User: The target is an antibiotic biosynthesis monooxygenase from bacteria.

Target sequence: MLLIIAVIKMKALPEKCLELKQTPLALIEPTRNEKGCLSFDVLRDIEHENCFTLLHQWMSRESLDKYLCSDPFAVLKGTSSLLISPPQIMINTVSESLGLQCWWGRWMK

Starting nanobody, numbered sequentially along the chain: QVQLVESGGGLVQVGGSLRLSCVVSGSVSILILMGWYRQAPGKRREMVADIFLSGTTNYAGSVKGRFTISRDNAKKTSYLQMNNVKPEDTGVYYCRLLSSGLYWGQGTQVTVSS

Folding the sequences together gives this model.
């Protein structure tokens, strides 16, 4: 069973930034309650105020696939009308995950 | 404590018109996105239309040009105007609200007869 990281990058029309911010924020709780959701974070690009990233972690590909058929995702798809261009979507299967302890020496230097 | 109450469903002749209403009551914050979904027997529920607070709308391809969603923010109400209805528009129509969470109405039946 391999961890899945889904990244959705969205660039809002300048006049729609507030709506693009509000929608995924209101979806945090429903999305985190989906079976197999390990995390769901809404991120804003500090350098580009109209650019948002949704960072998802899923227990398995099966759980992600079920989410893609879910009510929270259906609502999220409606945000496409707020964007300059189609969202950039990346689905990644994690083959290795290392903790801070493995990298502490490099960080301290 | 949030309730969504649909009204306006019923029987309508092919080519006719029907207007659905959904009133939001209870303690709610910003009504971010109001929408209408439908489910025919044996089929998956599908989005019909939704409307953001600013008035930005989305429509399913099968209803574009025939249905119009609108909202009255003062009355916390959304409307779905269904024109030139077809048999495939038959189903249970559900109001949906995105606010502090996702909320559903109980549904109202729309039946298109020849």
């Amino acid at each position: 069973m391999l961890l899945i990281i889904a990244v959705i990058k969205m660039k809002a029309l300048p006049e729609k930034c507030l709506e693009l911010k509000q929608t995924p924020l209101a979806l945090i709780e429903p999305t985190r309650n989906e079976k197999g959701c390990l995390s769901f974070d809404v991120l804003r690009d500090i350098e580009h105020e109209n650019c948002f990233t949704l960072l998802h972690q899923w227990m398995s590909r099966e759980s992600l696939d079920k989410y893609l058929c879910s009510d929270p995702f259906a609502v999220l798809k409606g945000t496409s009308s707020l964007l300059i261009s189609p969202p950039q979507i990346m689905i990644n299967t994690v083959s290795e995950s290392l903790g801070l302890q493995c990298w502490w020496g490099r960080w301290m230097k | 404590q949030v309730q969504l109450v649909e009204s306006g469903g019923g029987l309508v002749q092919v080519g006719g018109s029907l207007r659905l209403s959904c009133v939001v009551s209870g303690s709610v914050s910003i009504l971010i996105l109001m929408g209408w979904y439908r489910q025919a027997p044996g089929k998956r529920r599908e989005m019909v239309a939704d409307i953001f607070l600013s008035g930005t709308t989305n429509y399913a391809g099968s209803v574009k040009g025939r249905f119009t969603i609108s909202r009255d923010n003062a009355k916390k109400t959304s409307y779905l105007q269904m024109n030139n209805v077809k048999p495939e528009d038959t189903g249970v129509y559900y109001c949906r609200l995105l606010s502090s969470g996702l909320y559903w109405g109980q549904g109202t039946q729309v039946t298109v007869s020849s």

All structures and outcomes here are computed predictions, not measurements.

In the binder, Phe52 packs on the target's Glu19, Gly78 and Leu82, Arg96 rests on Asp71 and Val75 with a salt bridge to Asp71, and Gly101 grazes Ala26. Does replacing phenylalanine 52 to tyrosine, arginine 96 to leucine and glycine 101 to alanine make a better binder?

Advisor: Yes, it is predicted to, and this mutant becomes the baseline. Tyr52 stays on Glu19 and Leu82, Leu96 only brushes Val75, and Ala101 still grazes Ala26. The binder's Tyr37 gains packing on Ala74, while its Leu102 leaves Leu27 and Pro30 and its Trp104 loses a hydrogen bond to Asp71. The contacts don't explain the gain, and no single replacement can take the credit.

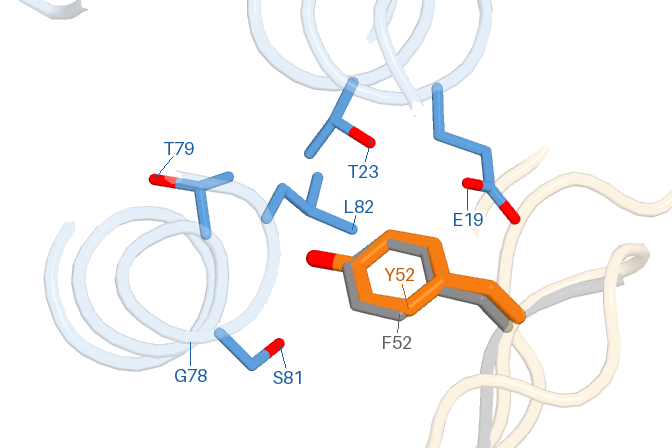
Phenylalanine 52 to tyrosine near Glu19 and Leu82, with the old side chain gray, the new one orange and target residues blue. Throughout, dashed lines are the polar contacts of just the one model drawn; the text goes by what most predictions agree on, which may be fewer bonds.

User: The binder's Asn58 hydrogen-bonds to the target's Ser81 and the backbone of Gly78. Is it true that asparagine 58 to glutamate would leave binding unaffected?

Advisor: No, predicted binding drops sharply. Glu58 makes only glancing contact with Gly78, Ser80 and Ser81, and both hydrogen bonds are gone. Glutamate is longer and cannot donate a hydrogen bond to a backbone carbonyl as asparagine can, which probably matters here.

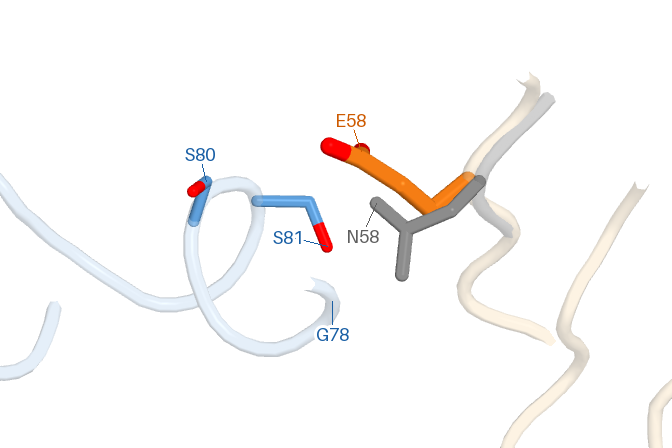
Asparagine 58 to glutamate beside the target's Gly78, Ser80 and Ser81.

User: Besides those Asn58 bonds, the binder's Thr56 hydrogen-bonds to Lys16 and its Leu33 brushes Val75. Can you tell me whether leucine 33 to aspartate, threonine 56 to valine and asparagine 58 to threonine together improve or worsen binding?

Advisor: They worsen it greatly in the prediction, leaving no reliable binding arrangement. Valine lacks the hydroxyl of Thr56, threonine may not reach the partners of Asn58, and aspartate puts a charge in a hydrophobic position. Any of these could be responsible.

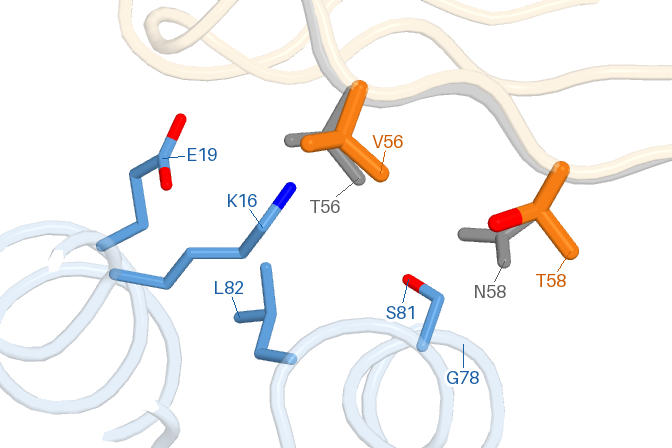
Threonine 56 to valine and asparagine 58 to threonine, overlaid on the baseline pose near Lys16, Gly78 and Ser81.

User: The binder's Tyr52 lies against Glu19 and Leu82. Does tyrosine 52 to histidine make a better binder?

Advisor: No, a far worse one is predicted, and the model cannot place it with confidence. Histidine's ring is smaller and more polar, so it likely covers Leu82 and the carbon stretch of Glu19 poorly.

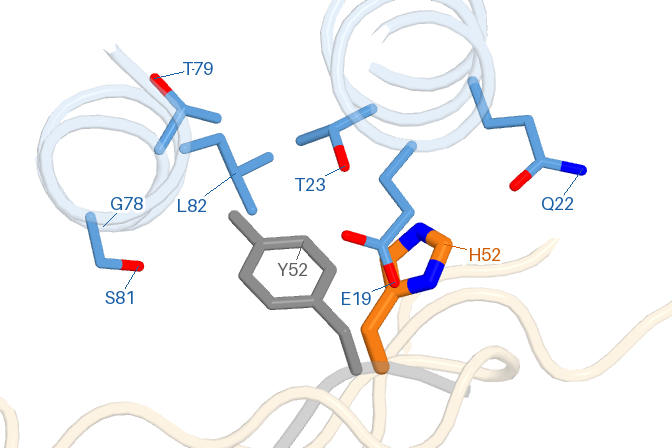
Tyrosine 52 to histidine among the target's Glu19, Thr23 and Leu82.

User: The binder's Ser54 hydrogen-bonds to Glu19. Would serine 54 to aspartate leave binding unaffected?

Advisor: No, computed binding falls steeply, with no dependable pose. The likely cause is that a hydrogen-bond donor gives way to a negative charge beside the target's negative Glu19, with Glu15 also nearby.

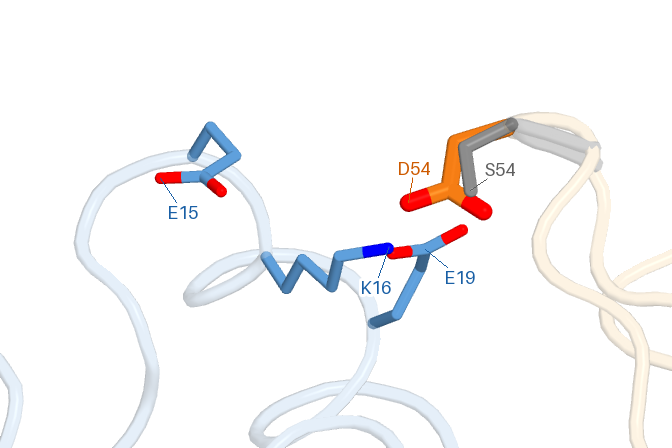
Serine 54 to aspartate, overlaid on the baseline pose near Glu15, Lys16 and Glu19.

User: Leu98, in the binder's CDR3 loop, packs on Thr23, Ala26 and Leu27. Does leucine 98 to phenylalanine improve or worsen binding?

Advisor: It is predicted to worsen it severely, and no convincing complex forms. Both side chains are hydrophobic, so shape is the likely problem: a rigid ring may not fit where leucine nestles against this helix.

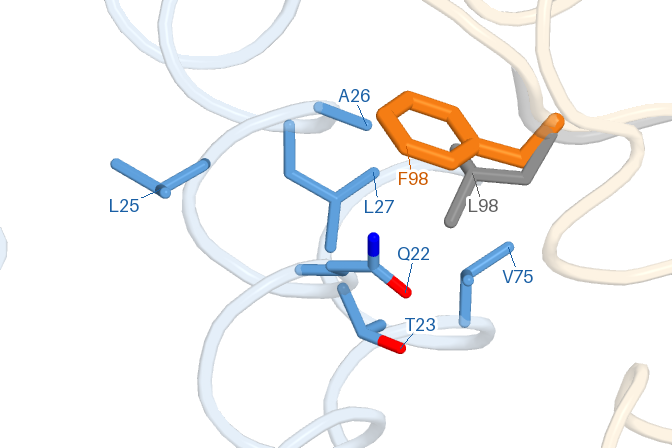
Leucine 98 to phenylalanine, overlaid on the baseline pose near Thr23, Ala26 and Leu27.

User: The binder's Ile32 packs on Gln22, Thr56 bonds to Lys16, and Leu102 sits on Asp71, Pro72 and Val75. Do isoleucine 32 to serine, threonine 56 to tyrosine and leucine 102 to arginine make a better binder?

Advisor: No, a much worse one by prediction, with its position on the target unresolved. Two hydrophobic side chains turn polar and a small hydrogen-bonding one turns bulky, but their effects cannot be separated.

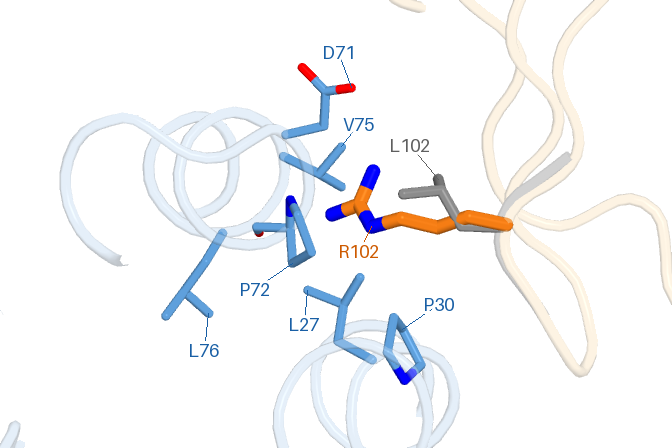
Leucine 102 to arginine, overlaid on the baseline pose near Asp71, Pro72 and Val75.

User: Back at Tyr52, which covers Glu19 and Leu82, is it true that tyrosine 52 to asparagine would leave binding unaffected?

Advisor: No, binding is expected to drop heavily, and the model finds no trustworthy placement. As with histidine, a smaller polar side chain seems unable to supply the packing surface of a six-membered aromatic ring.

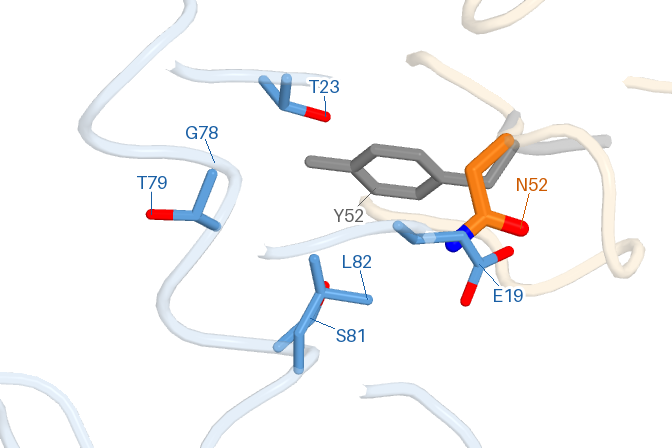
Tyrosine 52 to asparagine, overlaid on the baseline pose near Glu19 and Leu82.

User: The binder's Ser100 just grazes Ala26. Can you tell me whether serine 100 to arginine improves or worsens binding?

Advisor: Neither; it looks neutral in the prediction, so the baseline keeps serine. Arg100 also only grazes Ala26, while the binder's Leu102 trades Val75 for Leu27. Position 100 probably lies at the rim, where a long charged side chain can extend into solvent.

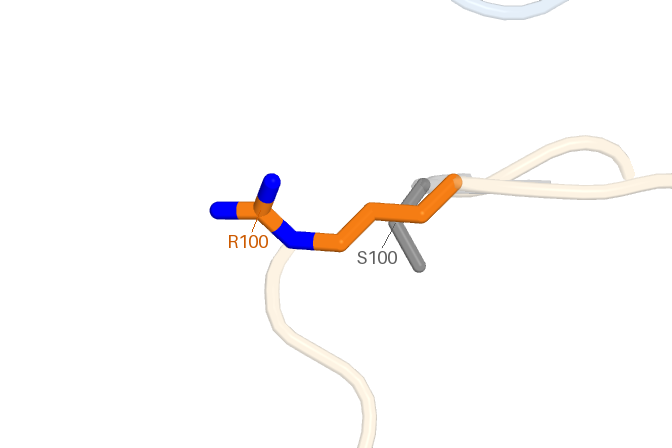
Close-up of serine 100 to arginine, with no target residue near enough to be drawn.

User: In the binder, Ile32 meets Gln22, Ala101 brushes Ala26, and Leu102 lies on Asp71, Pro72 and Val75. Do isoleucine 32 to histidine, alanine 101 to tyrosine and leucine 102 to valine make a better binder?

Advisor: No, the predicted binder is far worse. His32 keeps its packing on Gln22 and adds a hydrogen bond, Tyr101 skims Ala26 and Glu29, and Val102 shifts to Ala26 and Leu27. The binder's Trp104 gains Val75, but Leu98 loses Leu27. Disturbed CDR3 packing may outweigh the new bond, though no replacement is isolated.

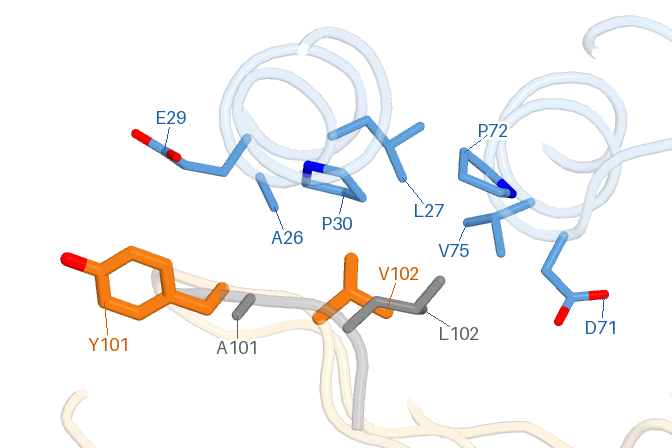
Leucine 102 to valine and alanine 101 to tyrosine near the target's Ala26, Leu27, Glu29 and Val75.

User: Returning to the binder's Ser54 and its hydrogen bond to Glu19, would serine 54 to histidine leave binding unaffected?

Advisor: No, predicted binding rises, and this mutant becomes the baseline. His54 keeps a hydrogen bond to Glu19, adds one involving the backbone, and packs against that residue. The binder's Ile32 also gains Leu18 and Glu19, and its Tyr37 bonds to the backbone of Val75. Histidine probably suits this spot because it can donate like serine while offering more surface, without aspartate's negative charge.

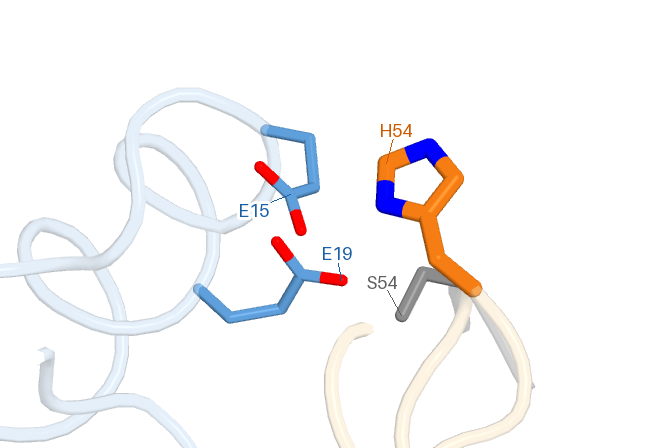
Serine 54 to histidine beside the target's Glu15 and Glu19.

User: In the binder's CDR2 loop, Tyr52 packs on Glu19 and Leu82, Leu53 brushes Leu18 and Glu19, and Asn58 bonds to Gly78 and Ser81. Do tyrosine 52 to asparagine, leucine 53 to arginine and asparagine 58 to phenylalanine improve or worsen binding?

Advisor: They worsen it markedly in the model, which settles on no firm pose. Asn52 was already very damaging alone, and Phe58 cannot make the side-chain hydrogen bonds of asparagine. Little can be concluded about Arg53.

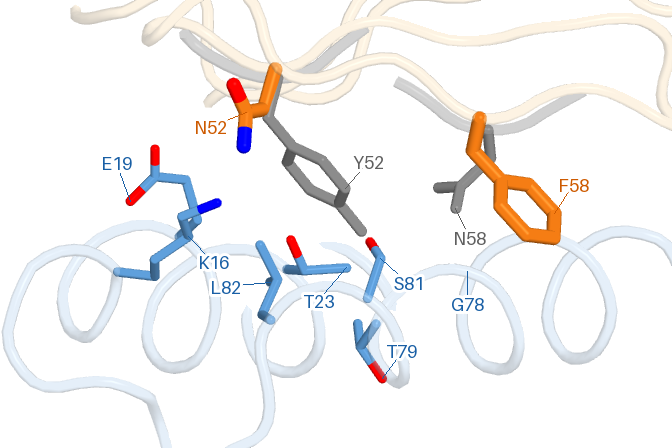
Tyrosine 52 to asparagine and asparagine 58 to phenylalanine, overlaid on the baseline pose near Glu19, Gly78, Ser81 and Leu82.

User: The binder's Ile32 now packs on Leu18, Glu19 and Gln22. Does isoleucine 32 to alanine make a better binder?

Advisor: No, it is predicted to be much worse. Ala32 reaches only Gln22. The binder's Ile30 picks up Gln22 too, but His54 loses its backbone hydrogen bond with Glu19 and Leu98 loses Leu27. Isoleucine's bulk seems both to cover this helix and to help seat the neighboring loops.

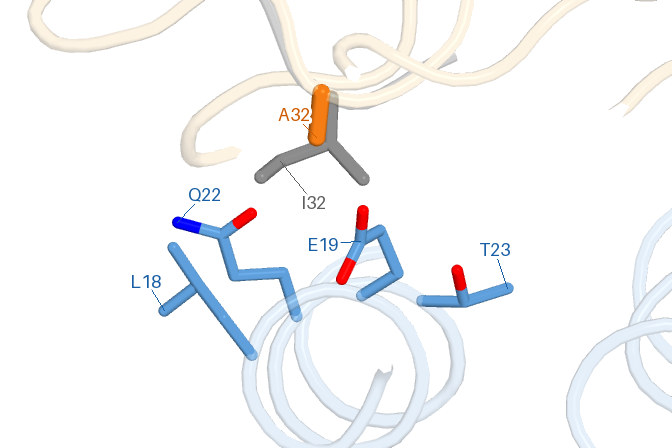
Isoleucine 32 to alanine near the target's Leu18, Glu19 and Gln22.

User: The binder's Leu98 still rests on Thr23, Ala26 and Leu27. Is it true that leucine 98 to tyrosine would leave binding unaffected?

Advisor: No, modelled binding drops a long way, and no credible arrangement emerges. Together with the phenylalanine mutant, this suggests too little room for an aromatic ring.

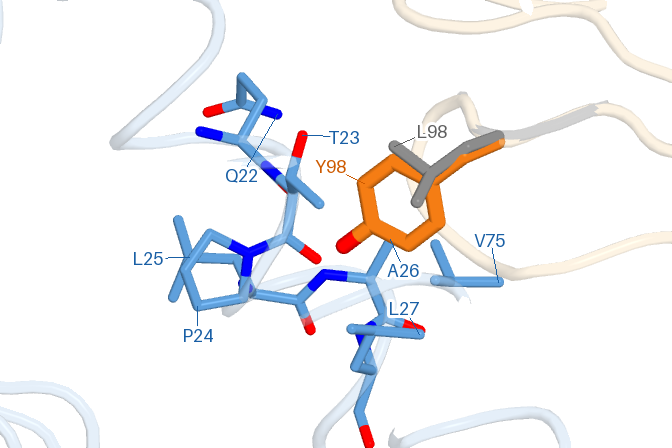
Leucine 98 to tyrosine, overlaid on the baseline pose near Thr23, Ala26 and Leu27.

User: Alongside those Leu98 contacts, the binder's Ile32 covers Leu18, Glu19 and Gln22, and His54 grips Glu19. Can you tell me whether isoleucine 32 to phenylalanine, histidine 54 to serine and leucine 98 to isoleucine improve or worsen binding?

Advisor: They worsen it, according to the prediction. Phe32 keeps Leu18 and Gln22 but not Glu19, and Ser54 hydrogen-bonds to Glu19 without packing on it. Ile98 keeps Ala26 and trades Thr23 and Leu27 for Val75, which the binder's Leu102 loses. Undoing the earlier histidine gain probably contributes, so the other two replacements are hard to judge.

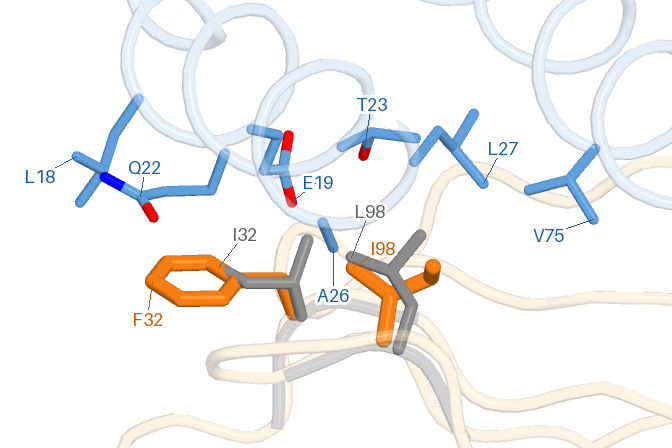
Leucine 98 to isoleucine and isoleucine 32 to phenylalanine near the target's Leu18, Gln22, Ala26 and Val75.

User: With the binder's Tyr52 on Glu19 and Leu82, does tyrosine 52 to serine make a better binder?

Advisor: No, a far worse one is expected, with no well-defined pose. Serine offers a hydroxyl but no ring, which supports the idea that this position depends mainly on packing.

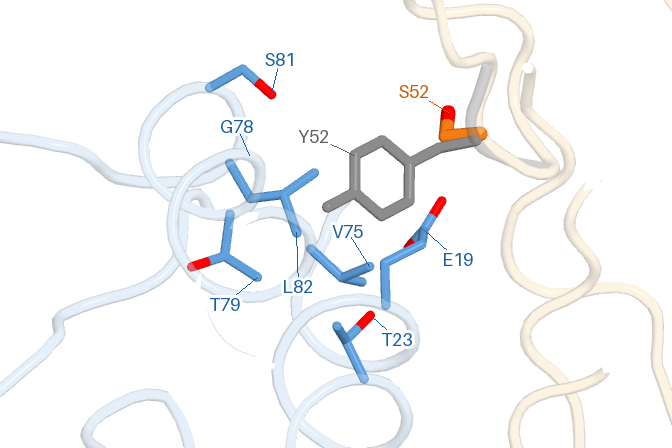
Tyrosine 52 to serine, overlaid on the baseline pose near Glu19 and Leu82.

User: At that same contact with Glu19 and Leu82, would tyrosine 52 to tryptophan leave binding unaffected?

Advisor: No, predicted binding drops, though less drastically than with the small polar residues. Trp52 packs on Glu19, Thr23, Gly78, Thr79 and Leu82 and hydrogen-bonds to Ser81, and the binder's Leu53 gains Glu19. However, Asn58 loses its bond to the Gly78 backbone. The larger ring may crowd that neighbor, so broader contact need not mean a better fit.

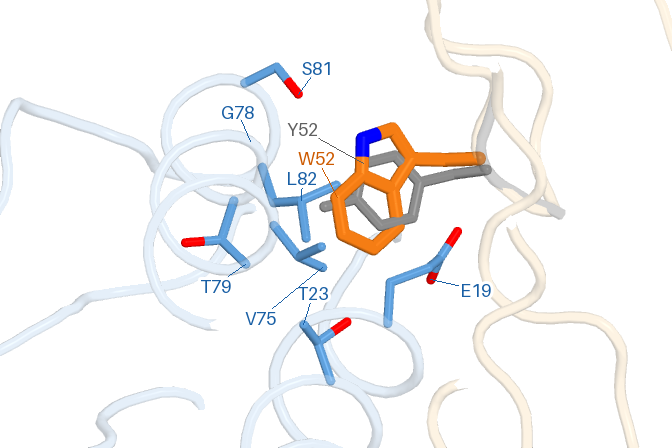
Tyrosine 52 to tryptophan among the target's Glu19, Thr23, Gly78, Thr79, Ser81 and Leu82.

User: The binder's Leu33 brushes Val75, Leu102 packs on it, and Tyr52 lies on Glu19 and Leu82. Do leucine 33 to glycine, tyrosine 52 to arginine and leucine 102 to glycine improve or worsen binding?

Advisor: They are predicted to worsen it badly, leaving the complex uncertain. Arginine might seem a partner for Glu19, but the aromatic ring is lost, and the glycines remove hydrophobic surface and may loosen the loops. The blame cannot be divided among them.

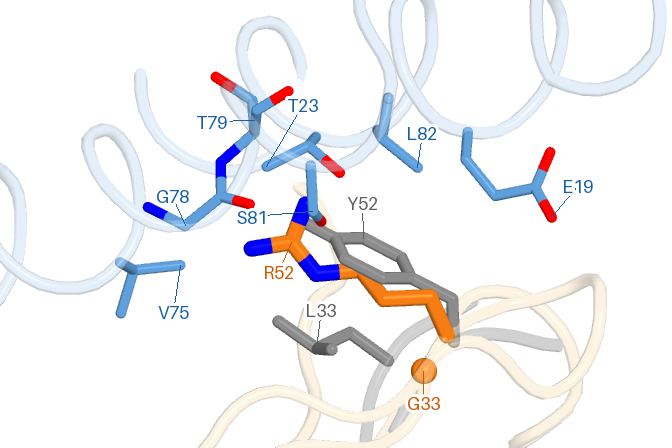
Tyrosine 52 to arginine and leucine 33 to glycine, overlaid on the baseline pose near Glu19, Val75 and Leu82.

User: Which design comes out best overall?

Advisor: The one carrying phenylalanine 52 to tyrosine, serine 54 to histidine, arginine 96 to leucine and glycine 101 to alanine. It is predicted to bind far better than the start, with a confidently modelled interface.

Final sequence: QVQLVESGGGLVQVGGSLRLSCVVSGSVSILILMGWYRQAPGKRREMVADIYLHGTTNYAGSVKGRFTISRDNAKKTSYLQMNNVKPEDTGVYYCLLLSSALYWGQGTQVTVSS

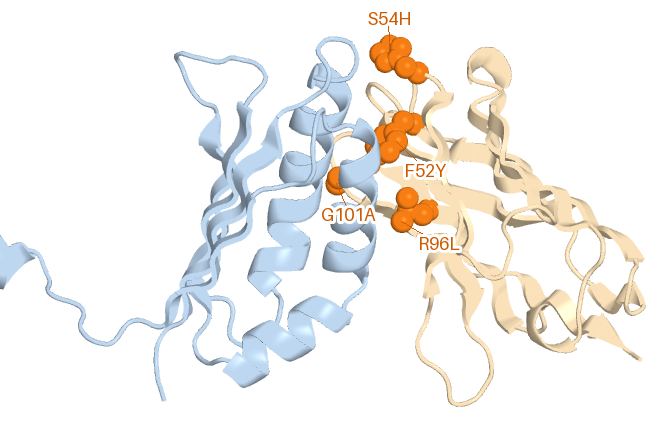
The whole final complex, with the target pale blue, the binder pale orange and side chains that differ from the start as orange spheres.

User: What does this target want from a binder?

Advisor: The predictions favor closely fitted packing on two helical stretches, Leu18 to Leu27 and Cys69 to Leu82, supported by specific hydrogen bonds. In the binder, they favor tyrosine-sized aromatic bulk at 52 against Glu19 and Leu82, histidine at 54 to bond with and pack on Glu19, and asparagine at 58 for Gly78 and Ser81. Isoleucine at 32 and leucine at 98 provide aliphatic packing along the first helix.

The best design also keeps Thr56 bonded to Lys16, Leu102 on Val75, and framework contacts from Tyr37, Arg44, Trp104 and Arg45, which forms a salt bridge with Asp71. None of these is tested alone. Position 100 tolerates arginine without predicted gain.

The predictions argue against acidic residues at 54 or 58, smaller polar residues or tryptophan at 52, aromatic rings at 98, and shrinking 32 to alanine.